# Editing an antibody Fv against an antibiotic biosynthesis monooxygenase

The target is an antibiotic biosynthesis monooxygenase from Actinomycetes: MYVCVNRIRVIGSTEEYERVYREGSDFMATLPGHVRHKLLRSQREPAVYFSVAEWTDAESYRRMCEVPKVREIFDQVSDIIELENHECLIAYQGE

The starting Fv, numbered sequentially along each chain, is: VH: EVQLVESGGGLIQPGGSLRLSCSASEFTVSRYIMTWVRQAPGKGLEWVSIIYVRGSTNYADSVKGRFSISRDDSRNTLYLQMNSLRAEDTAVYYCARNDFNPFSRPGSFTISIWGQGTMVTVSS VL: QSALTQPPSASGSPGQSVTISCTGTRSDIVNIDSISWYQQHPGKAPKLIISEGNKRPSGVPARFSGSKSGNRASLTVSGLQTEDEADYYCSSYDRKLRQLVFGTGTKVTVL

Folding the sequences together gives this model.
Amino acid sequence: MYVCVNRIRVIGSTEEYERVYREGSDFMATLPGHVRHKLLRSQREPAVYFSVAEWTDAESYRRMCEVPKVREIFDQVSDIIELENHECLIAYQGE
Amino acid sequence: EVQLVESGGGLIQPGGSLRLSCSASEFTVSRYIMTWVRQAPGKGLEWVSIIYVRGSTNYADSVKGRFSISRDDSRNTLYLQMNSLRAEDTAVYYCARNDFNPFSRPGSFTISIWGQGTMVTVSS
Amino acid sequence: QSALTQPPSASGSPGQSVTISCTGTRSDIVNIDSISWYQQHPGKAPKLIISEGNKRPSGVPARFSGSKSGNRASLTVSGLQTEDEADYYCSSYDRKLRQLVFGTGTKVTVL
Repeated sequence: MYVCVNRIRVIGSTEEYERVYREGSDFMATLPGHVRHKLLRSQREPAVYFSVAEWTDAESYRRMCEVPKVREIFDQVSDIIELENHECLIAYQGE
Repeated sequence: EVQLVESGGGLIQPGGSLRLSCSASEFTVSRYIMTWVRQAPGKGLEWVSIIYVRGSTNYADSVKGRFSISRDDSRNTLYLQMNSLRAEDTAVYYCARNDFNPFSRPGSFTISIWGQGTMVTVSS
Repeated sequence: QSALTQPPSASGSPGQSVTISCTGTRSDIVNIDSISWYQQHPGKAPKLIISEGNKRPSGVPARFSGSKSGNRASLTVSGLQTEDEADYYCSSYDRKLRQLVFGTGTKVTVL
């Protein structure tokens, strides 16, 4: 399981960011290796989001990142987001 | 073939104005992040301006207030309006298409497509 | 003014390797995972040769590679050929200023 965690600060319309995220996530869900995703609103930092996306493996995630339509969708918010991407493996899973 | 073709360069006196055009083939300009980059003779590459998919813009400090980037969706063309030209604006001007990758750390802007360039000479 | 510094020149004989560094003059600006590299022959437009630090676009020879060590990006040209003689520029995006930044450029000479 390959887990991608992003911290996103929105410096423009949060409504527009959420719309575009939904469009992008719905498309990514049609791609091989997608497992699930969540977009989380921070309750402590205004206009900050965390996304958590699970892929079956790193290769399926890498192939998704190279799909032109994924980039075209997210280009719509390139000027209103600051993003910090973390590609993770599960180091520990609790009960 | 995906191509960008610049036009509108030439010789102009200081204080004059020019509008550069950049025609795109085989892709829609308004669906991509577009950039102007210039290169003075014998010098390095200098970023000039950017227009994002939603139409917001930014400029290098050296041209801010004098240059304006725009696009015309019906003509599939990017423009650079250059006013109050100075000798230091003398350069080859390249039109360029950016690819934004939101999944790199941090997100990356890469220029995948360059035009051939058009020369602007500002001289008395 | 560039926030990315490169050596002004580098040289090698055919078959040798040449490595070009790209260093931020302000460490808070340089993102080595997002550095791109461009090759420019005299009188020609630049051409993308490395994206996102180490990715090679289709059609770029395998002898071109990107790497990082600490907070510096590097372009390596192995098996140097005469057509590799060109200017090379690194580039990154400054998120605070929302501007693209180009390195100072490196002229590679094939001896």

All structures and binding outcomes here are computed predictions, not measurements.

## Heavy-chain Tyr52Met and Arg54Phe

The modeled complex suggests that heavy-chain Tyr52Met and Arg54Phe loosen binding relative to the starting sequence. These CDR-H2 edits trade a hydroxyl and a positive charge for hydrophobic surface. Neither Fv is placed reliably on the target, so contacts cannot explain the loss. The starting sequence remains the parent sequence.

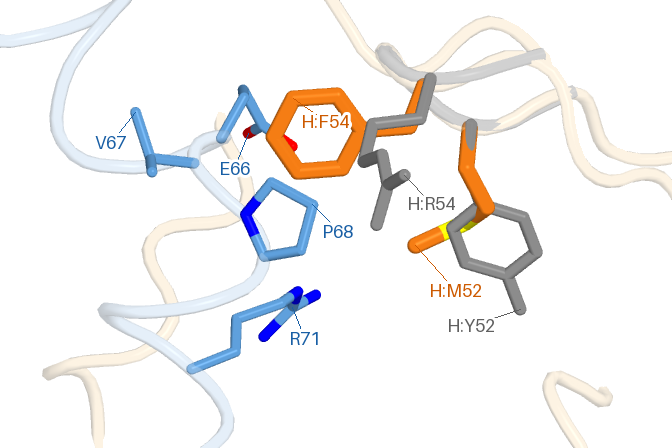
Heavy-chain Tyr52Met and Arg54Phe near target Glu66, Val67, Pro68 and Arg71, with the old binder laid onto the new pose, old side chains gray, new ones orange and target residues blue. Throughout, dashed lines are the polar contacts of just the one model drawn; some don't hold up in repeat predictions, and the text doesn't count them.

## Heavy-chain Ser56Tyr and Phe103Leu

Heavy-chain Ser56Tyr and Phe103Leu may render the Fv a less potent binder than the parent sequence, according to the prediction. One enlarges a small polar residue in CDR-H2, and the other removes an aromatic ring from CDR-H3. The binding geometry is still too uncertain to supply a reason, and both edits are dropped.

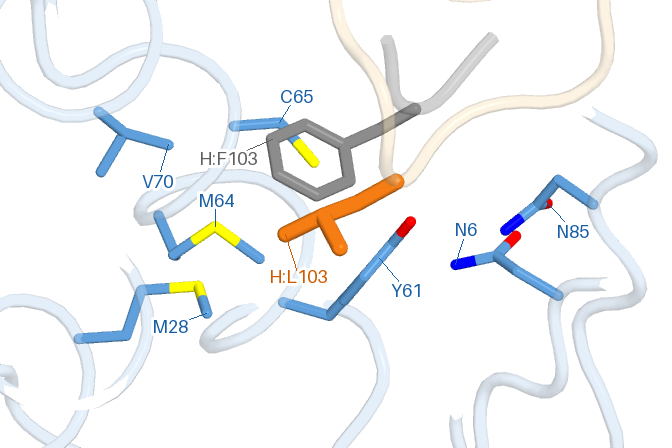
Heavy-chain Phe103Leu among target Met28, Tyr61, Met64, Cys65 and Val70.

## Heavy-chain Arg54Asp and light-chain Arg95Ser

What heavy-chain Arg54Asp and light-chain Arg95Ser do to predicted binding is weaken it. The design reverses a charge in CDR-H2 and removes one from CDR-L3. With no dependable interface before or after, the cause is unresolved, and the parent sequence stands.

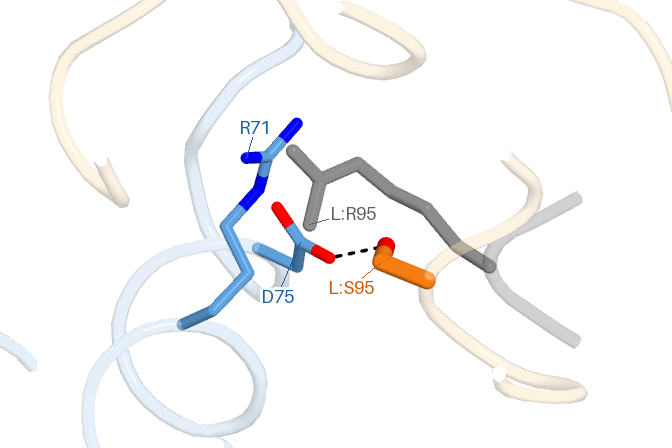
Light-chain Arg95Ser near target Arg71 and Asp75, with the old binder laid onto the new pose.

## Heavy-chain Arg54Lys and light-chain Arg95Tyr

For heavy-chain Arg54Lys with light-chain Arg95Tyr, the predicted verdict is a large gain. A well-defined complex emerges, with heavy-chain Lys54 against target Gln76 and light-chain Tyr95 against target Glu82. Lysine keeps the positive charge in a smaller group, while tyrosine offers a neutral ring for packing. Either or both could be responsible, and both enter the parent sequence.

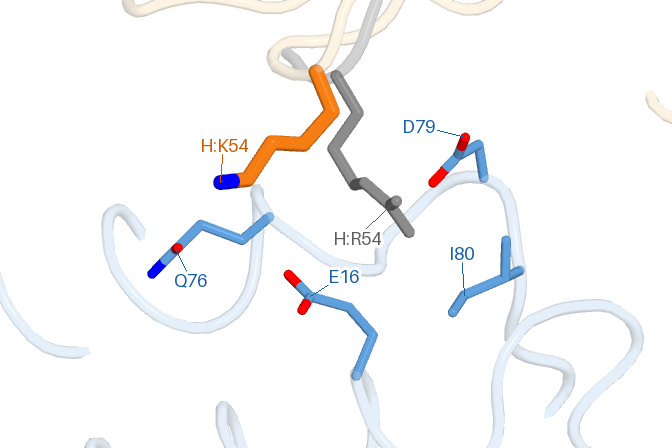
Heavy-chain Arg54Lys with target Glu16, Gln76, Asp79 and Ile80.

## Heavy-chain Ile33Tyr and Phe100Tyr

Heavy-chain Ile33Tyr and Phe100Tyr yield a binder expected to grip the target far less firmly. In the parent sequence, Ile33 of CDR-H1 grazes target Asp75 and Ser78, and Phe100 of CDR-H3 rests on that same serine. After the edits, the Fv has no reliable placement. The added bulk and hydroxyls may crowd this patch, and neither edit is kept.

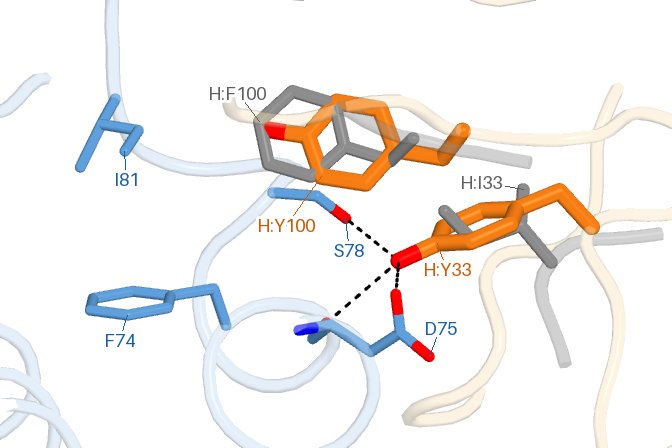
Heavy-chain Ile33Tyr and Phe100Tyr with target Phe74, Asp75, Ser78 and Ile81.

## Heavy-chain Tyr52Glu and Arg105Glu

Modeling suggests that, with heavy-chain Tyr52Glu and Arg105Glu, the binder loses much of its affinity. In the parent sequence, Tyr52 lies against target Ser78 and Asp79, while Arg105 of CDR-H3 forms a salt bridge with target Glu84 and touches the neighboring Asn85. The edited complex is poorly defined, plausibly because each new carboxylate would face an acidic target residue. The design is set aside.

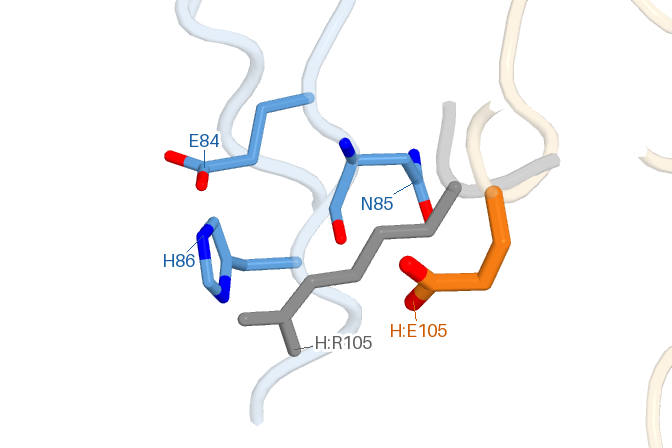
Heavy-chain Arg105Glu beside target Glu84, Asn85 and His86.

## Heavy-chain Tyr52Lys and light-chain Tyr95Arg

The modeled complex suggests that heavy-chain Tyr52Lys and light-chain Tyr95Arg greatly loosen binding. The design removes one ring from target Ser78 and Asp79 and another from target Glu82, and its orientation becomes uncertain. Positive charge near acidic residues is apparently not sufficient. The light-chain edit restores the starting arginine, but its share of the loss is unknown, and both tyrosines stay.

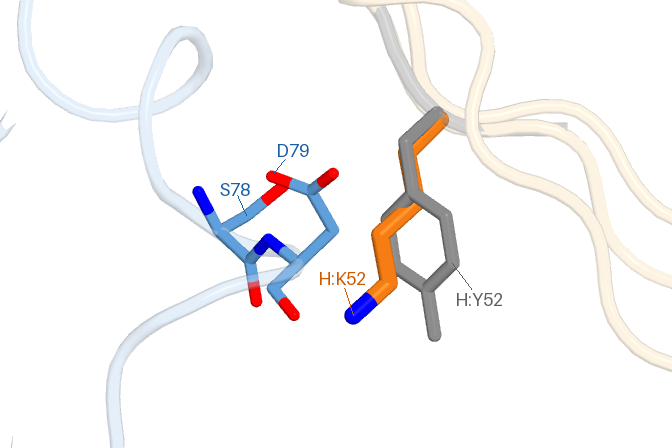
Heavy-chain Tyr52Lys near target Ser78 and Asp79, with the variant laid onto the earlier pose.

## Heavy-chain Phe103Ser

Heavy-chain Phe103Ser may render the Fv far less potent in predicted binding. In the parent sequence, this CDR-H3 ring nestles against target Met64, Cys65 and Val70, a hydrophobic patch on the helices. With serine, no trustworthy binding mode remains. This single edit points to the phenylalanine as an anchor whose nonpolar surface a small polar residue cannot replace, and Phe103 is retained.

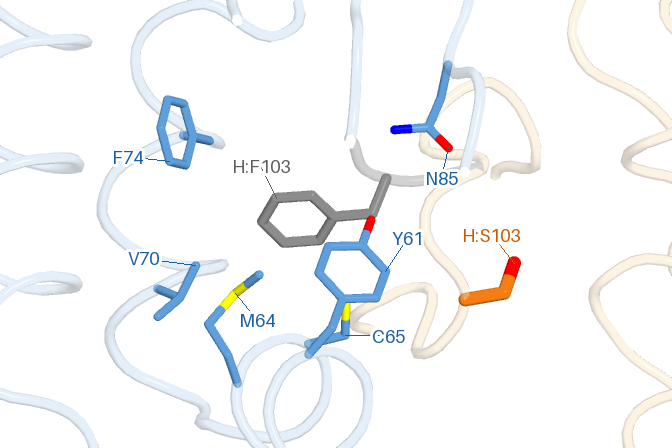
Heavy-chain Phe103Ser among target Tyr61, Met64, Cys65, Val70 and Phe74, with the variant laid onto the earlier pose.

## Heavy-chain Phe100Leu

The computed effect of heavy-chain Phe100Leu is to weaken binding. Phenylalanine sits against target Ser78, whereas leucine only brushes target Arg71, Asp75 and Ser78. Other contacts shift too: heavy-chain Phe103 and Pro106 pick up target Met28 and Glu84, respectively, while heavy-chain Arg105 and Phe109 lose their packing against target Asn85 and Ser78. The flat ring may help seat the whole loop, and it stays.

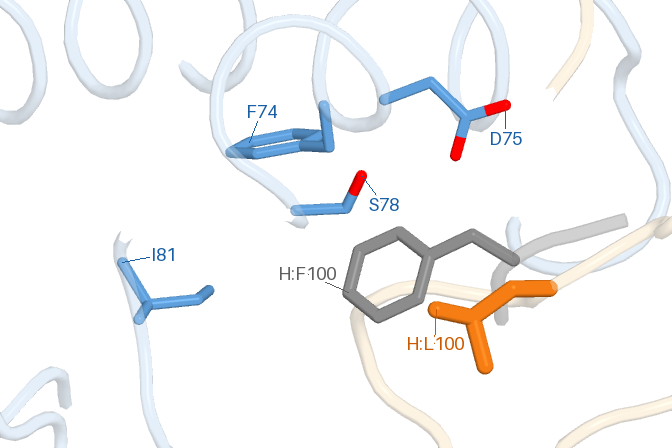
Heavy-chain Phe100Leu with target Phe74, Asp75, Ser78 and Ile81.

## Light-chain Tyr95Val

For light-chain Tyr95Val, the modeled verdict is a loss. Valine meets target Glu82 as tyrosine does, and heavy-chain Phe100 even gains contact with target Asp75, so the contacts do not account for the result. A branched, wholly nonpolar side chain may suit this acidic neighbor poorly. The parent sequence keeps its tyrosine.

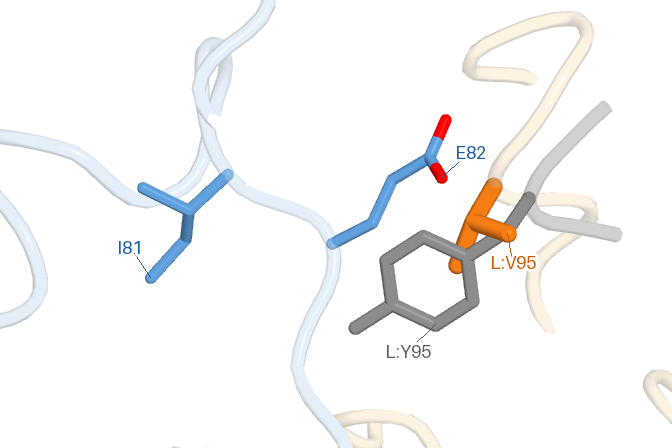
Light-chain Tyr95Val beside target Ile81 and Glu82.

## Heavy-chain Phe103Tyr and Phe109Thr

Heavy-chain Phe103Tyr and Phe109Thr yield a binder predicted to hold the target less firmly. Tyr103 keeps target Met64, exchanges target Cys65 and Val70 for Tyr21, Met28 and Phe74, and makes a backbone hydrogen bond to target Tyr61. Thr109, also in CDR-H3, loses the contact that phenylalanine makes with target Ser78. Elsewhere, heavy-chain Ile33 and Pro106 settle against target Asp75 and Leu83, respectively, while heavy-chain Arg105 leaves target Asn85.

The cost could come from a hydroxyl in hydrophobic surroundings, from the missing ring, or from both. Neither edit is carried forward.

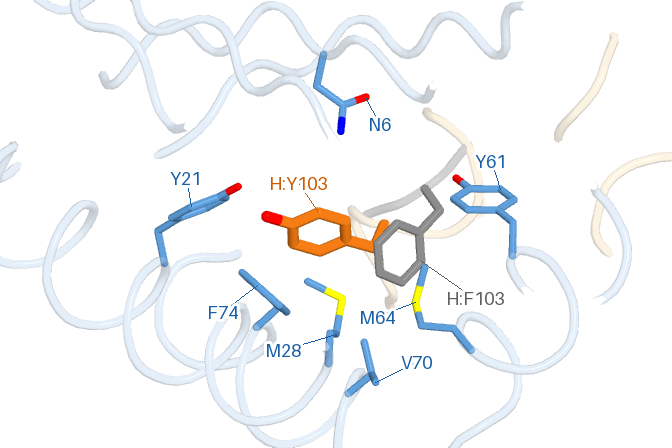
Heavy-chain Phe103Tyr among target Tyr21, Met28, Tyr61, Met64, Val70 and Phe74.

## Heavy-chain Arg105Tyr

Modeling suggests that, upon heavy-chain Arg105Tyr, the binder gains affinity. Arginine pairs with the charge of target Glu84 and touches target Asn85, whereas tyrosine lies along both residues and the next on the strand, His86. Broader packing appears to outweigh the salt bridge, perhaps because water competes well for charged groups at a protein surface. Tyr105 joins the parent sequence.

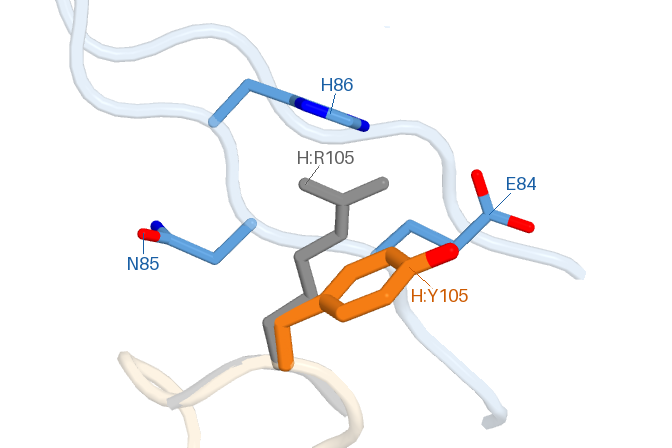
Heavy-chain Arg105Tyr beside target Glu84, Asn85 and His86.

## Heavy-chain Lys54Tyr and Ser56Asn

The modeled complex suggests that heavy-chain Lys54Tyr and Ser56Asn sharply loosen binding. In the current parent sequence, Lys54 forms a salt bridge with target Glu16 and both touches and hydrogen-bonds to target Gln76, despite the like charge of target Arg19 nearby. Ser56 hydrogen-bonds to target Asp79. The edited Fv cannot be placed with confidence, possibly because bulkier groups disrupt these polar pairings. Both edits are dropped.

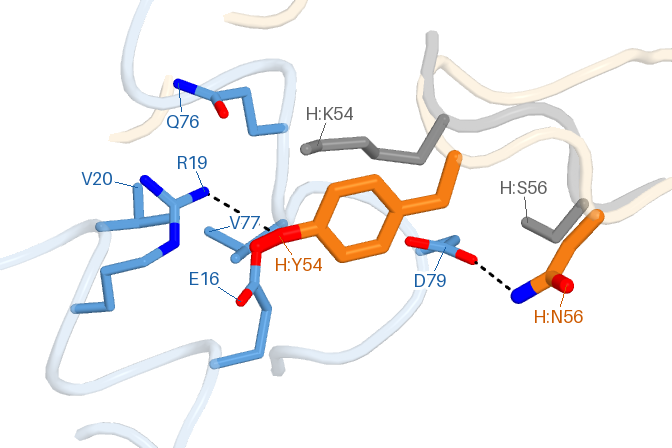
Heavy-chain Lys54Tyr and Ser56Asn with target Glu16, Arg19, Gln76 and Asp79.

## Heavy-chain Lys54Tyr and Tyr105Glu

Heavy-chain Lys54Tyr and Tyr105Glu may, by prediction, render the binder much less potent. The design gives up the lysine that engages target Glu16 and Gln76 and the ring that covers target Glu84 through His86, and no dependable complex results. Repulsion from target Glu84 is again plausible, although glutamate at heavy-chain 105 is not tested alone. The parent sequence is unchanged.

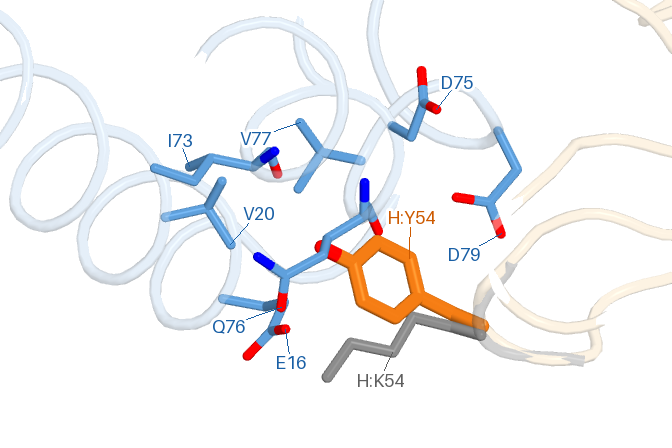
Heavy-chain Lys54Tyr near target Glu16, Val20, Gln76 and Asp79, with the variant laid onto the earlier pose.

## Heavy-chain Ser104Ala and Pro106Arg

What heavy-chain Ser104Ala and Pro106Arg do to predicted binding is strengthen it greatly. Ser104 only skims target Leu83 and Asn85, whereas Ala104 hydrogen-bonds to that asparagine through its backbone. Arg106 remains marginal, grazing target Leu83 as proline does, along with target Glu84.

Much of the change is in their CDR-H3 neighbors. The backbone of heavy-chain Pro102 now hydrogen-bonds to target Asn85, and heavy-chain Tyr105 gains a hydrogen bond to target Glu84 and a backbone-to-backbone bond with target Asn85. Light-chain Arg98 loses contact with target Ile11. Removing proline's constraint may let the loop align with the target strand, but the alanine could matter as much. Both edits enter the parent sequence.

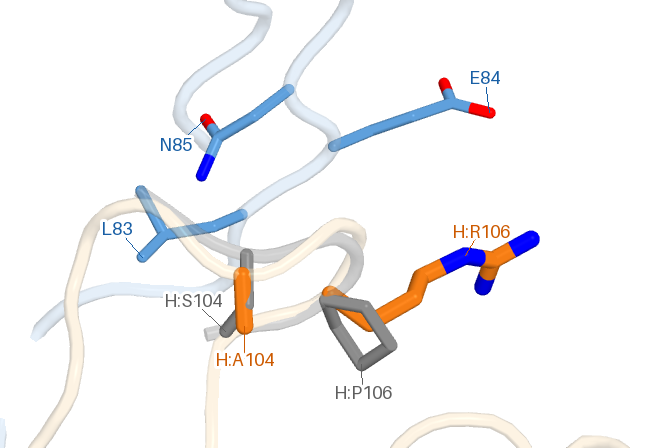
Heavy-chain Ser104Ala and Pro106Arg beside target Leu83, Glu84 and Asn85.

## Light-chain Val30Ile

For light-chain Val30Ile, the predicted verdict is neutral. Neither side chain at this CDR-L1 position makes lasting contact with the target, which may be why the extra carbon matters little. Light-chain Arg98 regains target Ile11, while light-chain Tyr95 loses its packing against target Glu82. The edit is not adopted.

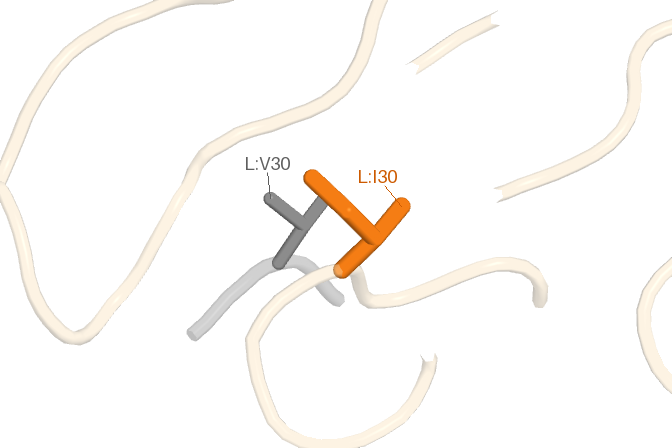
Light-chain Val30Ile, with no target residue close enough to be drawn.

## Light-chain Ser34Gly and Tyr95Asn

Light-chain Ser34Gly and Tyr95Asn yield a binder expected to grip the target about as firmly as the parent sequence does. Position 34, in CDR-L1, has no persistent target contact in either form, and Asn95 only brushes target Glu82 where tyrosine rests against it. The ring therefore seems dispensable, at least alongside Gly34. The parent sequence is retained.

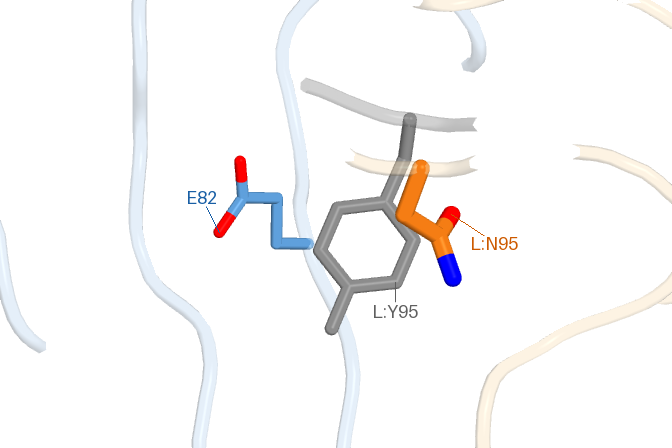
Light-chain Tyr95Asn beside target Glu82.

## The resulting Fv and what the target favors

The best design carries heavy-chain Arg54Lys, Ser104Ala, Arg105Tyr and Pro106Arg with light-chain Arg95Tyr. It has a confidently modeled interface and is predicted to bind far better than the starting Fv.

Its sequence is: VH: EVQLVESGGGLIQPGGSLRLSCSASEFTVSRYIMTWVRQAPGKGLEWVSIIYVKGSTNYADSVKGRFSISRDDSRNTLYLQMNSLRAEDTAVYYCARNDFNPFAYRGSFTISIWGQGTMVTVSS VL: QSALTQPPSASGSPGQSVTISCTGTRSDIVNIDSISWYQQHPGKAPKLIISEGNKRPSGVPARFSGSKSGNRASLTVSGLQTEDEADYYCSSYDYKLRQLVFGTGTKVTVL

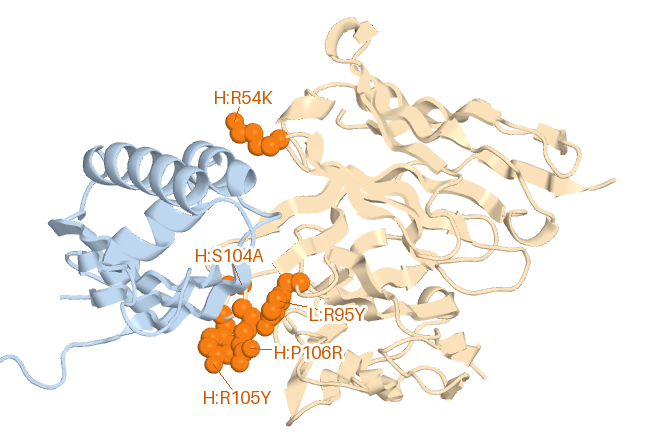
The whole final complex, with the target pale blue, the binder pale orange and side chains that differ from the start as orange spheres.

The predictions favor an interface carried mainly by heavy-chain CDR-H3. They prefer phenylalanine at 103 for the hydrophobic patch of target Met64, Cys65 and Val70, phenylalanine at 100 against target Ser78 and Ile81, and tyrosine at 105 along the target strand from Glu84 to His86. Each preference is supported by a single edit. Heavy-chain Ala104 and Arg106 are favored as a pair, apparently because they help the loop's backbone hydrogen-bond to target Asn85.

Around this core, the favored heavy chain has Tyr52 and a small polar Ser56 at target Asp79, Lys54 at target Gln76, and Phe109 at target Ser78, although the evidence for these comes only from paired edits. At light-chain 95, beside target Glu82, a neutral side chain with a polar group seems to suit: tyrosine, or perhaps asparagine.

The predictions disfavor serine at heavy-chain 103, leucine at heavy-chain 100 and valine at light-chain 95. Paired edits also caution against glutamate at heavy-chain 52 or 105, which face acidic target residues, and against tyrosine at heavy-chain 54 or at heavy-chain 33 and 100 together.